# Side-chain replacements in a nanobody against Pasteurella multocida PM0457

The target is the UPF0231 protein PM0457 from Pasteurella multocida.

Target sequence: MDFQFTSHLGSIMAKCSMGHEAIANWFNSEVRSDSAKIQTVLQQLQTGKTQQDITLIGTEYSVFINQEEVMVRANNLMLEHDQPLEDDFHYYDEESIAFCGTDDFIHFLQSALAFIQS

Starting nanobody: DVQLVESGGGLVQPGGSLRLSCAASGFTSSISEMSWFRQAPGKEREFIGAIDWNSGSPYYADSEKGRFTISRDNSKNTLYLQMNSLRPEDTAVYYCAAFVRSSRSSIRGSDYWGQGTLVTVSS

The predicted pose of the binder on its target:
Amino acid sequence: MDFQFTSHLGSIMAKCSMGHEAIANWFNSEVRSDSAKIQTVLQQLQTGKTQQDITLIGTEYSVFINQEEVMVRANNLMLEHDQPLEDDFHYYDEESIAFCGTDDFIHFLQSALAFIQS
Amino acid sequence: DVQLVESGGGLVQPGGSLRLSCAASGFTSSISEMSWFRQAPGKEREFIGAIDWNSGSPYYADSEKGRFTISRDNSKNTLYLQMNSLRPEDTAVYYCAAFVRSSRSSIRGSDYWGQGTLVTVSS
């Protein structure tokens, strides 16, 4: 996962590579320049090394974390188990769901925190 | 397969209270999270909150604080929404949803939705 942070009018904005837009969307809507929130999430991830899954529920996006993977998805996204044939292969926009490795997600958050503090 | 059935909706006066229930059946062992949503006429569906099914810890949308309480009964696979101090703006169809993992070790899965239960708050 590639990512970039920019500053505009005192606000931080994240941009992620193709396939990871939902991670940036979560950050931009739920986190932004809130360094205390980033620190809290990083602390939970360190505590989560005791094999407990972590769930971060936001107003628009939620994050699901285990030891290996992170899933970020919009709260209103429907993940159908059984779907009509042709519409079943229609991946809805990559702005609604994304996956990354847990280590990549930690690196993303650490980089965001460093950017805010720079 | 998971099936969700909401109940407890109805007509209530402003300032009143109502408790909604959502009973889950089927392959409930892989439920990771259960959630409440609502949709008022002419508005988009709104997330109210969720409960982590493993820990039983509830989480609420930032816009929804203090009047609604989410809880569960493990032995009955039932999610609850306690609504207090109801206002006419709370009139909506209330939906239960469950996120069911494809396996215990996966964060991937499917969402299942109930049919909804109507809550009307009117004087």

All structures, and all effects of a change on binding, are computed rather than measured.

## CDR3 and its surroundings

Variant 1 introduces E33Y/R101E/D111I into the starting nanobody (numbered sequentially along the chain), which has no reliable placement on the target and so no defined contacts. Predicted affinity is about the same, and the start remains the template, the design from which the next variant is made. Binder Tyr33 lies against target Ile57 and Phe64, and binder Ile111 contacts target His81, with a backbone hydrogen bond. Binder Glu101 sits near the like-charged target Asp53, which may offset these gains.

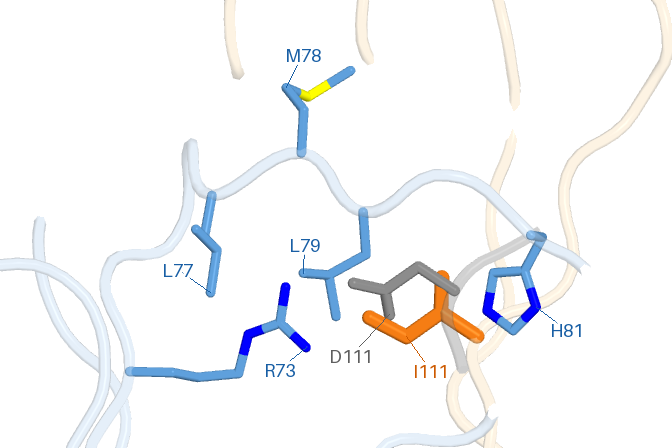
D111I, with the old side chain in gray, the new one in orange, and target residues including Arg73, Leu79 and His81 in blue. These views use one predicted model apiece and draw its polar contacts as dashes; the discussion ignores those that don't recur across predictions.

Variant 2 makes the single replacement R108W in CDR3, where the arginine has no assignable partner. It ranks better and becomes the template. The nanobody now adopts a defined pose, with its Trp108 against target Leu85 and Phe99. The broad ring probably helps this version of the loop settle by covering nonpolar surface.

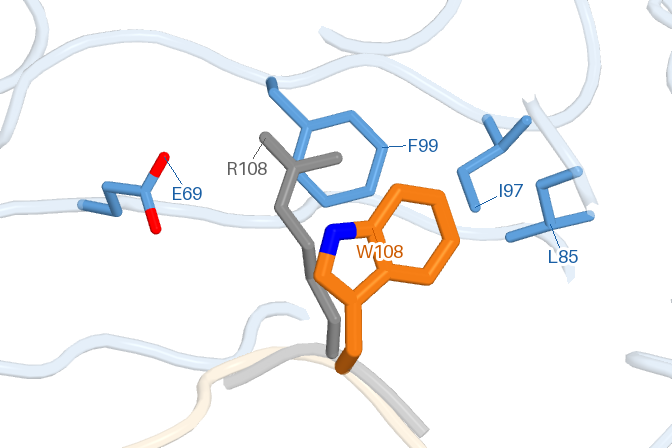
R108W beside target Glu69, Leu85, Ile97 and Phe99.

Variant 3 carries S32A/I107V/W108R. In the template, Ser32 of CDR1 has no lasting contact, Trp108 meets target Leu85 and Phe99, and Ile107 nestles among target Phe64, Ile65, Asn66, Glu69, Met71 and Phe99. The ranking hardly moves, so the template stays. Binder Ala32 grazes target Phe64, the valine keeps most of the isoleucine's partners, and binder Arg108 forms a salt bridge with target Glu69 while touching target Phe99. That charge pair may compensate for the missing ring.

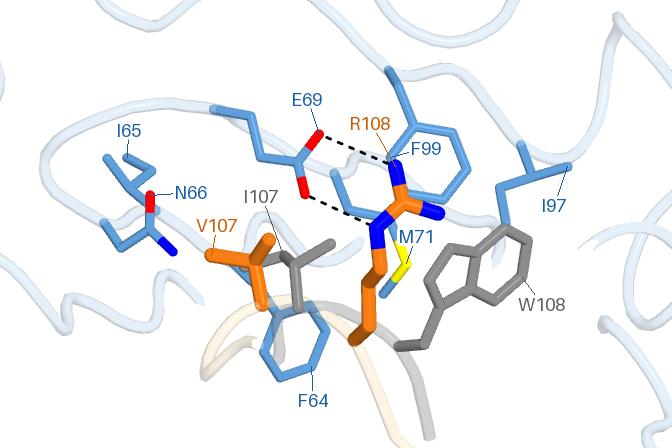
I107V/W108R with target Phe64, Asn66, Glu69, Met71 and Phe99.

Variant 4 applies S105R to a CDR3 serine whose backbone hydrogen-bonds to target Asn66. Predicted affinity is lower. The arginine only brushes target Asn66 and Glu68, the backbone bond disappears, and several contacts shift elsewhere. In this loop context, the long side chain seems to find no firm partner to make up for the disturbance.

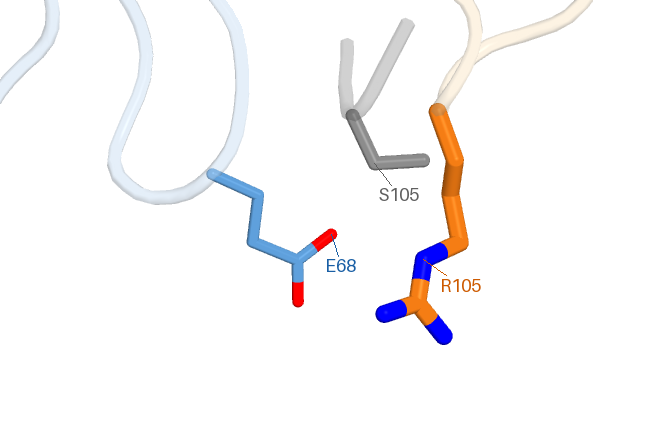
S105R near target Glu68.

Variant 5 combines S105Q/D111L/Y112N. The template's Ser105 bonds to target Asn66, and its Tyr112 rests on target His81. Its Asp111 forms a salt bridge with target Arg73 and hydrogen bonds with the backbone of target Leu79. The variant ranks far worse and cannot be placed reliably. Leucine cannot reproduce the aspartate's side-chain bonds, a plausible cause, although the other replacements may contribute.

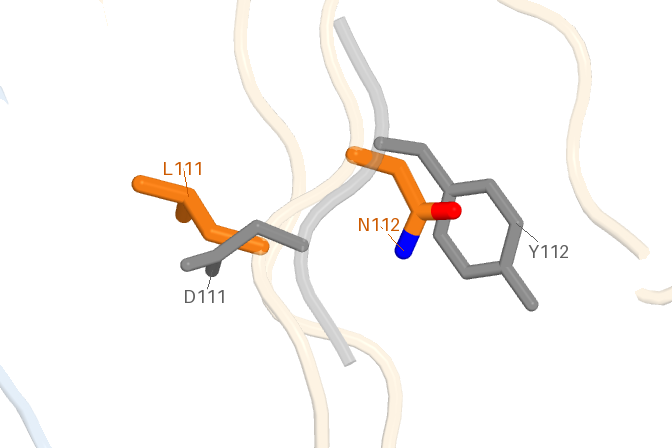
D111L/Y112N, with the old binder laid onto the new pose and no target residue near enough to draw.

Variant 6, S55G/W108R/D111Y, alters a CDR2 serine with no steady partner, the tryptophan on target Leu85 and Phe99, and the aspartate held by target Arg73 and Leu79. Predicted affinity is much lower, and no dependable pose emerges. Because variant 3 tolerates W108R, suspicion falls on the loss of binder Asp111, though here the arginine has isoleucine rather than valine beside it.

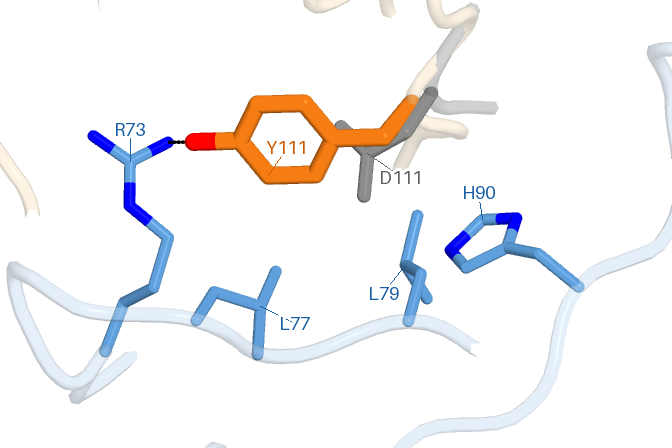
D111Y near target Arg73, Leu77, Leu79 and His90, with the old binder superposed on the new pose.

Variant 7 introduces E33L/W108L/S110Y. The template's Glu33 touches target Ile57, its Trp108 target Leu85 and Phe99, and its Ser110 target His81. This combination ranks far worse, leaving the binding geometry uncertain. Leucine may cover too little of the tryptophan's patch, or tyrosine may crowd the serine's site, but the effects cannot be separated.

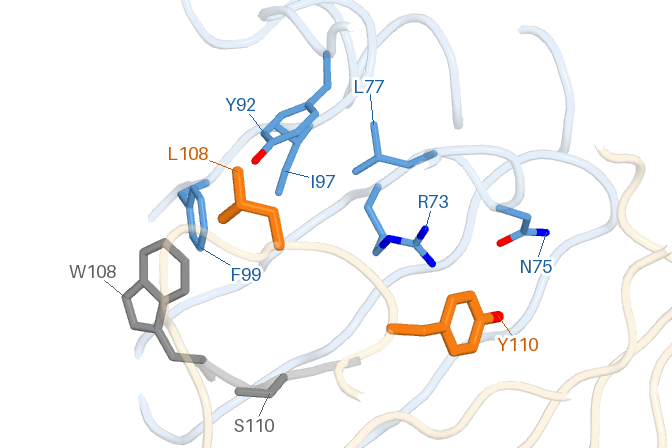
W108L/S110Y near target Arg73, Tyr92, Ile97 and Phe99, with the old binder overlaid on the new pose.

Variant 8 makes R101P/I107V/S110H. Binder Arg101 forms a salt bridge with target Asp53, while the isoleucine occupies the patch around target Phe64 and the serine touches target His81. Predicted affinity is far lower, with no trustworthy placement. Proline removes a charge and constrains the backbone, making it a likelier culprit than the valine already tolerated in variant 3.

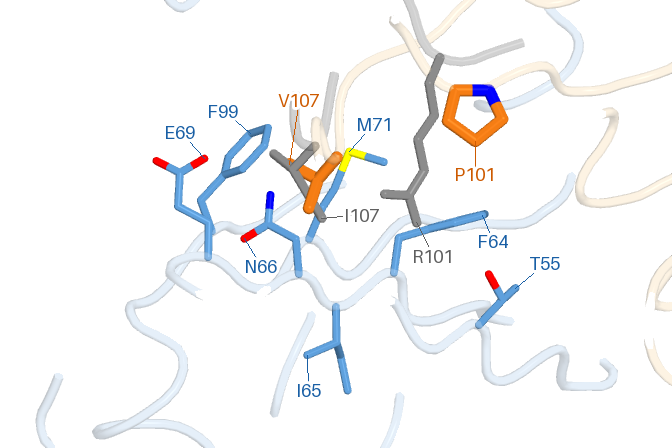
R101P/I107V with target Thr55, Phe64, Asn66 and Met71.

Variant 9 changes only the arginine paired with target Asp53, through R101H. It ranks far worse, and its contacts cannot be assigned. This isolates binder Arg101 as important to the template, presumably because the shorter, mostly neutral histidine cannot reach the same polar partners. In variant 1, by contrast, the parent design has no settled pose to lose.

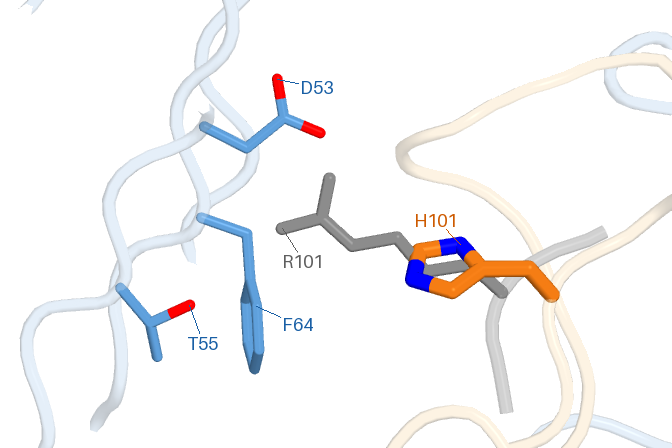
R101H beside target Asp53, Thr55 and Phe64.

Variant 10, I107Y/S110W/Y112N, replaces the isoleucine near target Phe64 and Met71 along with the serine and tyrosine that touch target His81. The result is a much lower predicted affinity and an unresolved pose. Large rings at binder positions 107 and 110 may not fit, and losing the ring at 112 could add to the cost.

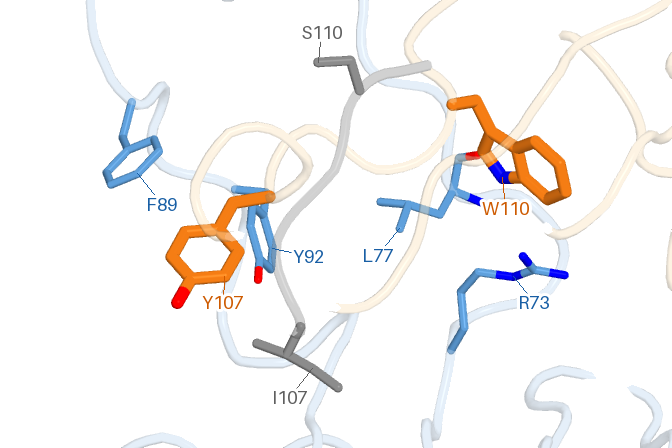
I107Y/S110W near target Arg73, Leu77, Phe89 and Tyr92, with the old binder laid onto the new pose.

Variant 11 carries I107L/W108T/D111V. The outgoing isoleucine and tryptophan share target Phe99 among their partners, and the aspartate bonds to target Arg73 and Leu79. The variant ranks far worse and has no convincing placement. As in variants 5 and 6, loss of binder Asp111 accompanies a large drop, which suggests a need for its carboxylate without isolating it.

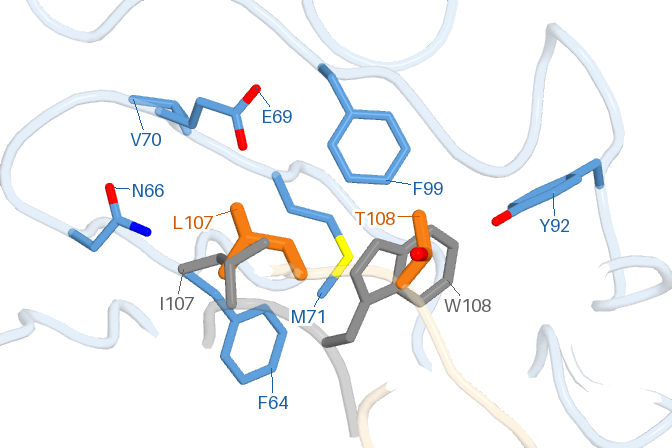
I107L/W108T among target Phe64, Glu69, Met71 and Phe99.

Variant 12 makes S110H alone, at the serine touching target His81. Predicted affinity is essentially unchanged, and the template is retained. The new histidine lies against target Glu80 and His81, hydrogen-bonding to their backbones and to target Asp82, while binder Ser102 and Trp108 also gain contacts. These additions bring no clear benefit, perhaps because exposed polar groups merely trade bonds to water for bonds to protein.

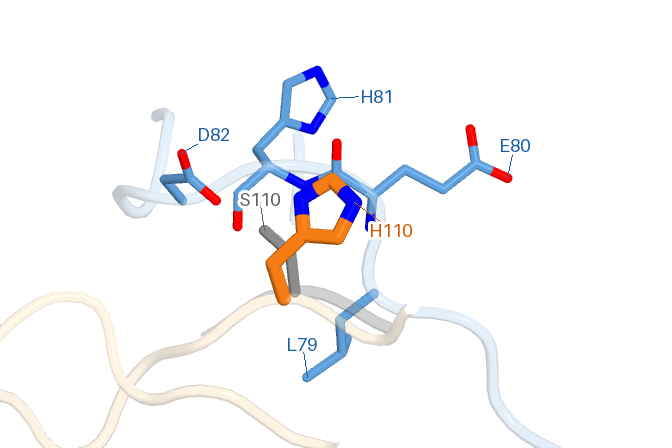
S110H alongside target Leu79, Glu80, His81 and Asp82.

Variant 13 joins I107V/W108R/S110H, at residues that contact the target around Phe64, Leu85 and His81, respectively. It ranks about level with the template and is not carried forward. The valine keeps all the isoleucine's partners, the arginine pairs with target Glu69, and the histidine bonds to the target backbone from Leu79 to His81. Elsewhere, binder Glu33 gains a salt bridge with target Arg73, but binder Tyr59 and Asp111 lose some hydrogen bonding, so gains and losses may cancel.

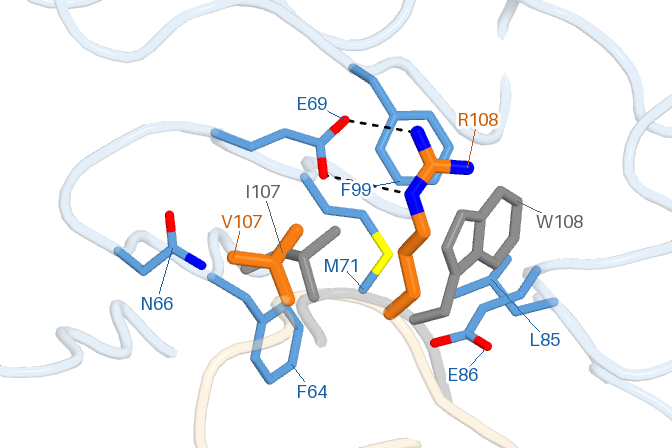
I107V/W108R with target Phe64, Glu69, Leu85, Glu86 and Phe99.

## The CDR3 base and CDR2

Variant 14 applies F99D to the binder's own Phe99, which rests against target Phe64 and Met71. Predicted affinity is far lower, and the nanobody loses its defined placement. Aspartate removes the ring and puts a charge against nonpolar side chains, so hydrophobic contact here appears important.

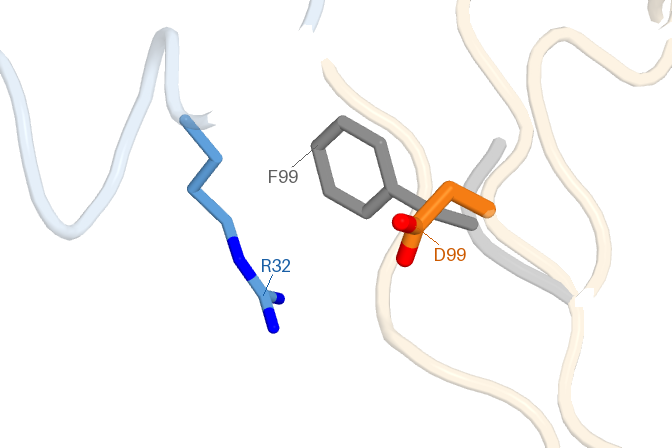
F99D near target Arg32, with the old binder superposed on the new pose.

Variant 15 comprises F99Y/R104K/W108Y. The template's Phe99 contacts target Phe64 and Met71, its Arg104 skims target Asp53, and its Trp108 covers target Leu85 and Phe99. The variant ranks worse, with no secure pose. Although each replacement is conservative, an added hydroxyl at binder position 99 or a smaller ring at 108 could suit these nonpolar sites less well.

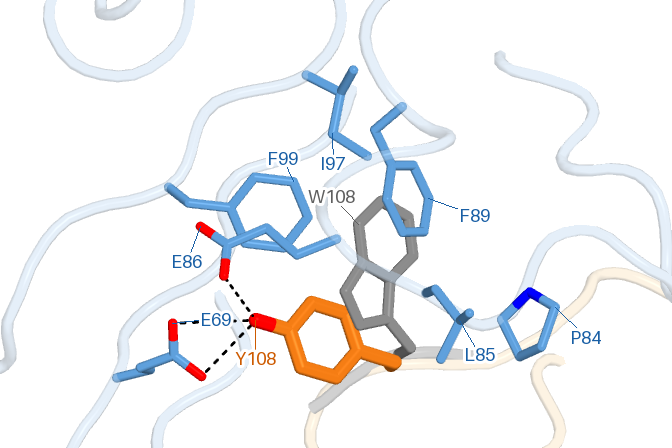
W108Y beside target Glu69, Pro84, Leu85 and Phe99.

Variant 16 introduces Y59W/S105Q/S110N. Binder Tyr59, in CDR2, lies over target Ile57 and Gly58 and hydrogen-bonds to target Thr59, while the serines contact target Asn66 and His81. A much lower predicted affinity follows, and the new contacts are undetermined. The bulkier tryptophan may fit poorly, but S105Q also occurs in variant 5 and could share responsibility.

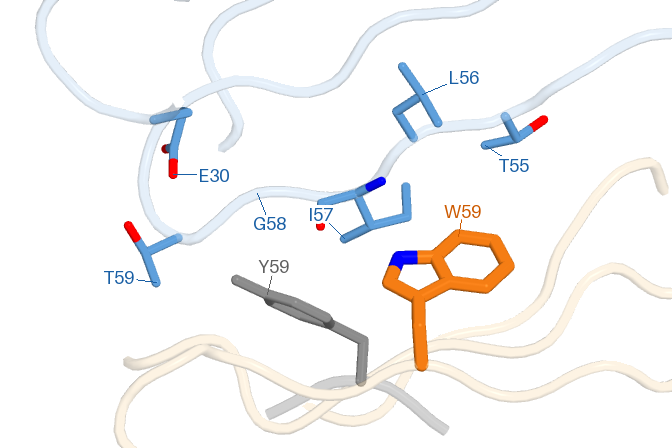
Y59W near target Thr55, Ile57, Gly58 and Thr59.

Variant 17, A50F/Y59M/F99N, changes two CDR2 residues that touch target Ile57 and the phenylalanine on target Phe64 and Met71. It ranks far worse and cannot be positioned with confidence. A polar residue at binder position 99 echoes variant 14 and might explain the drop, although a ring in place of binder Ala50 could also crowd the interface.

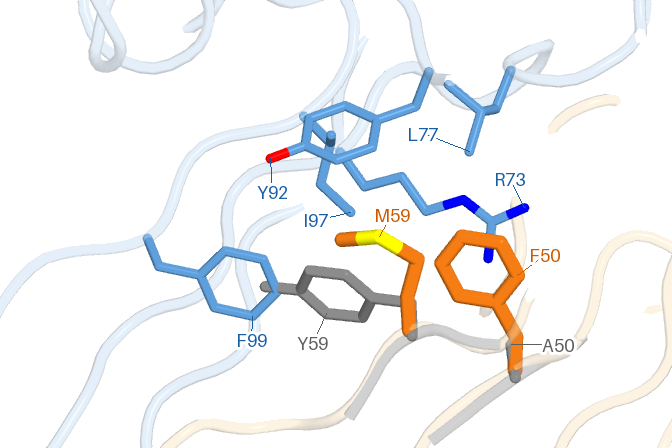
A50F/Y59M near target Arg73, Leu77, Tyr92 and Phe99, with the old binder overlaid on the new pose.

## The middle of CDR3 and CDR1

Variant 18 combines S105R/I107V/W108R. The template's Ser105 bonds through its backbone to target Asn66, its Ile107 sits by target Phe64 and Met71, and its Trp108 meets target Leu85 and Phe99. Predicted affinity is higher, and this variant becomes the template. Binder Arg105 keeps the backbone bond and adds a salt bridge with target Asp53, the valine preserves the isoleucine's contacts, and binder Arg108 pairs with target Glu69. S105R alone ranks worse, and variants 3 and 13, which contain I107V/W108R, are neutral, so the benefit appears to depend on the combination. The changed neighbors may let binder Arg105 reach its acidic partner.

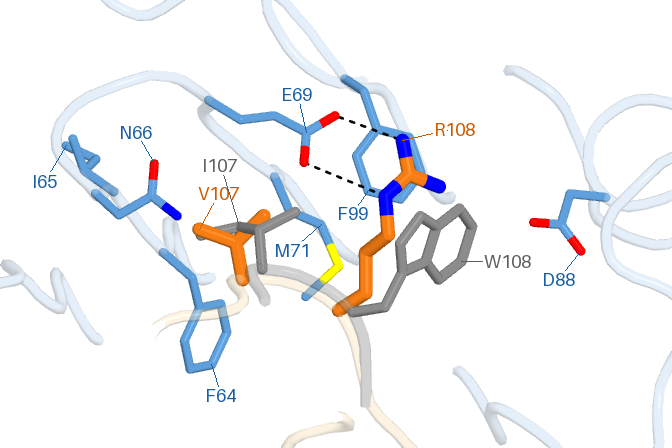
I107V/W108R among target Phe64, Asn66, Glu69, Met71 and Phe99.

Variant 19 adds E33V/P58A/R104P to this template, whose Glu33 touches target Ile57, whose Pro58 has no persistent contact, and whose Arg104 only grazes target Asp53. It ranks better and is adopted. Binder Val33 contacts both Ile57 and Phe64 of the target, whereas the new alanine and proline gain no partners. Binder Phe47 trades contact with target Thr59 for a backbone hydrogen bond to target Asn76, and binder Phe99 reaches target Arg73. Valine plausibly suits the nonpolar patch better than glutamate, but the proline changes may also reshape the loops.

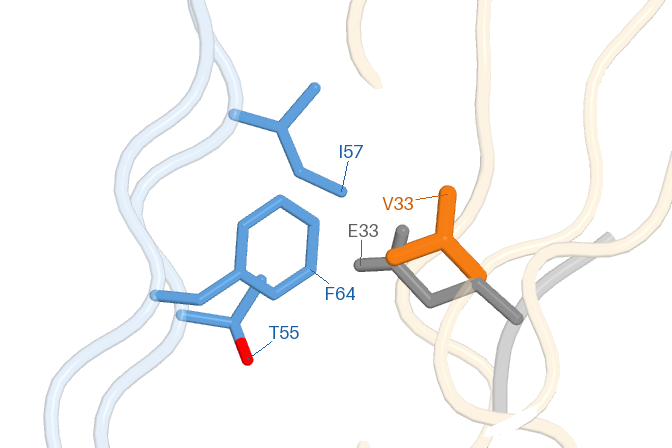
E33V beside target Thr55, Ile57 and Phe64.

## The interface as a whole

Variant 19 is the best design overall and ranks far better than the start, with a moderately confident predicted interface. It differs from the start by E33V/P58A/R104P/S105R/I107V, position 108 having returned to arginine.

Final nanobody: DVQLVESGGGLVQPGGSLRLSCAASGFTSSISVMSWFRQAPGKEREFIGAIDWNSGSAYYADSEKGRFTISRDNSKNTLYLQMNSLRPEDTAVYYCAAFVRSSPRSVRGSDYWGQGTLVTVSS

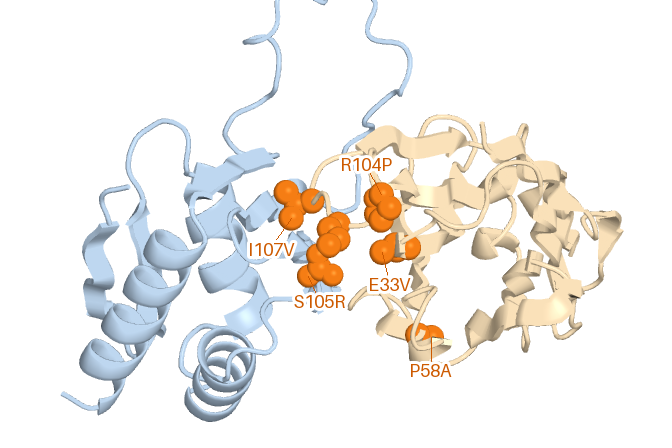
The final complex, with the target in pale blue, the binder in pale orange, and side chains that differ from the start as orange spheres.

The predictions favor nonpolar cover over target Ile57, Phe64 and Met71. The binder supplies it through the ring of Phe99 and compact side chains at 33 and 107, supported by Ala50 and Tyr59. Its framework residues Phe37, Arg45, Phe47 and Trp113 meet the target loop at Asn75, Asn76 and Met78, although no variant tests them.

Around this center, the predictions favor complementary charges: binder Arg105 with target Asp53, binder Arg108 with target Glu69, and binder Asp111 with target Arg73. These two arginines improve the ranking only together and alongside Val107; with isoleucine at 107, tryptophan is preferred at 108. Binder Arg101, which hydrogen-bonds to target Thr55 in the final model, is also worth keeping.

The clearest changes to avoid in the binder are an acidic residue at 99 and histidine in place of Arg101, each of which sharply lowers predicted affinity alone. Removing Asp111 or Tyr112, replacing Tyr59, and placing large rings at 50, 107 or 110 are disfavored on the weaker evidence of combined replacements. Extra hydrogen bonds around target His81 bring no clear predicted gain.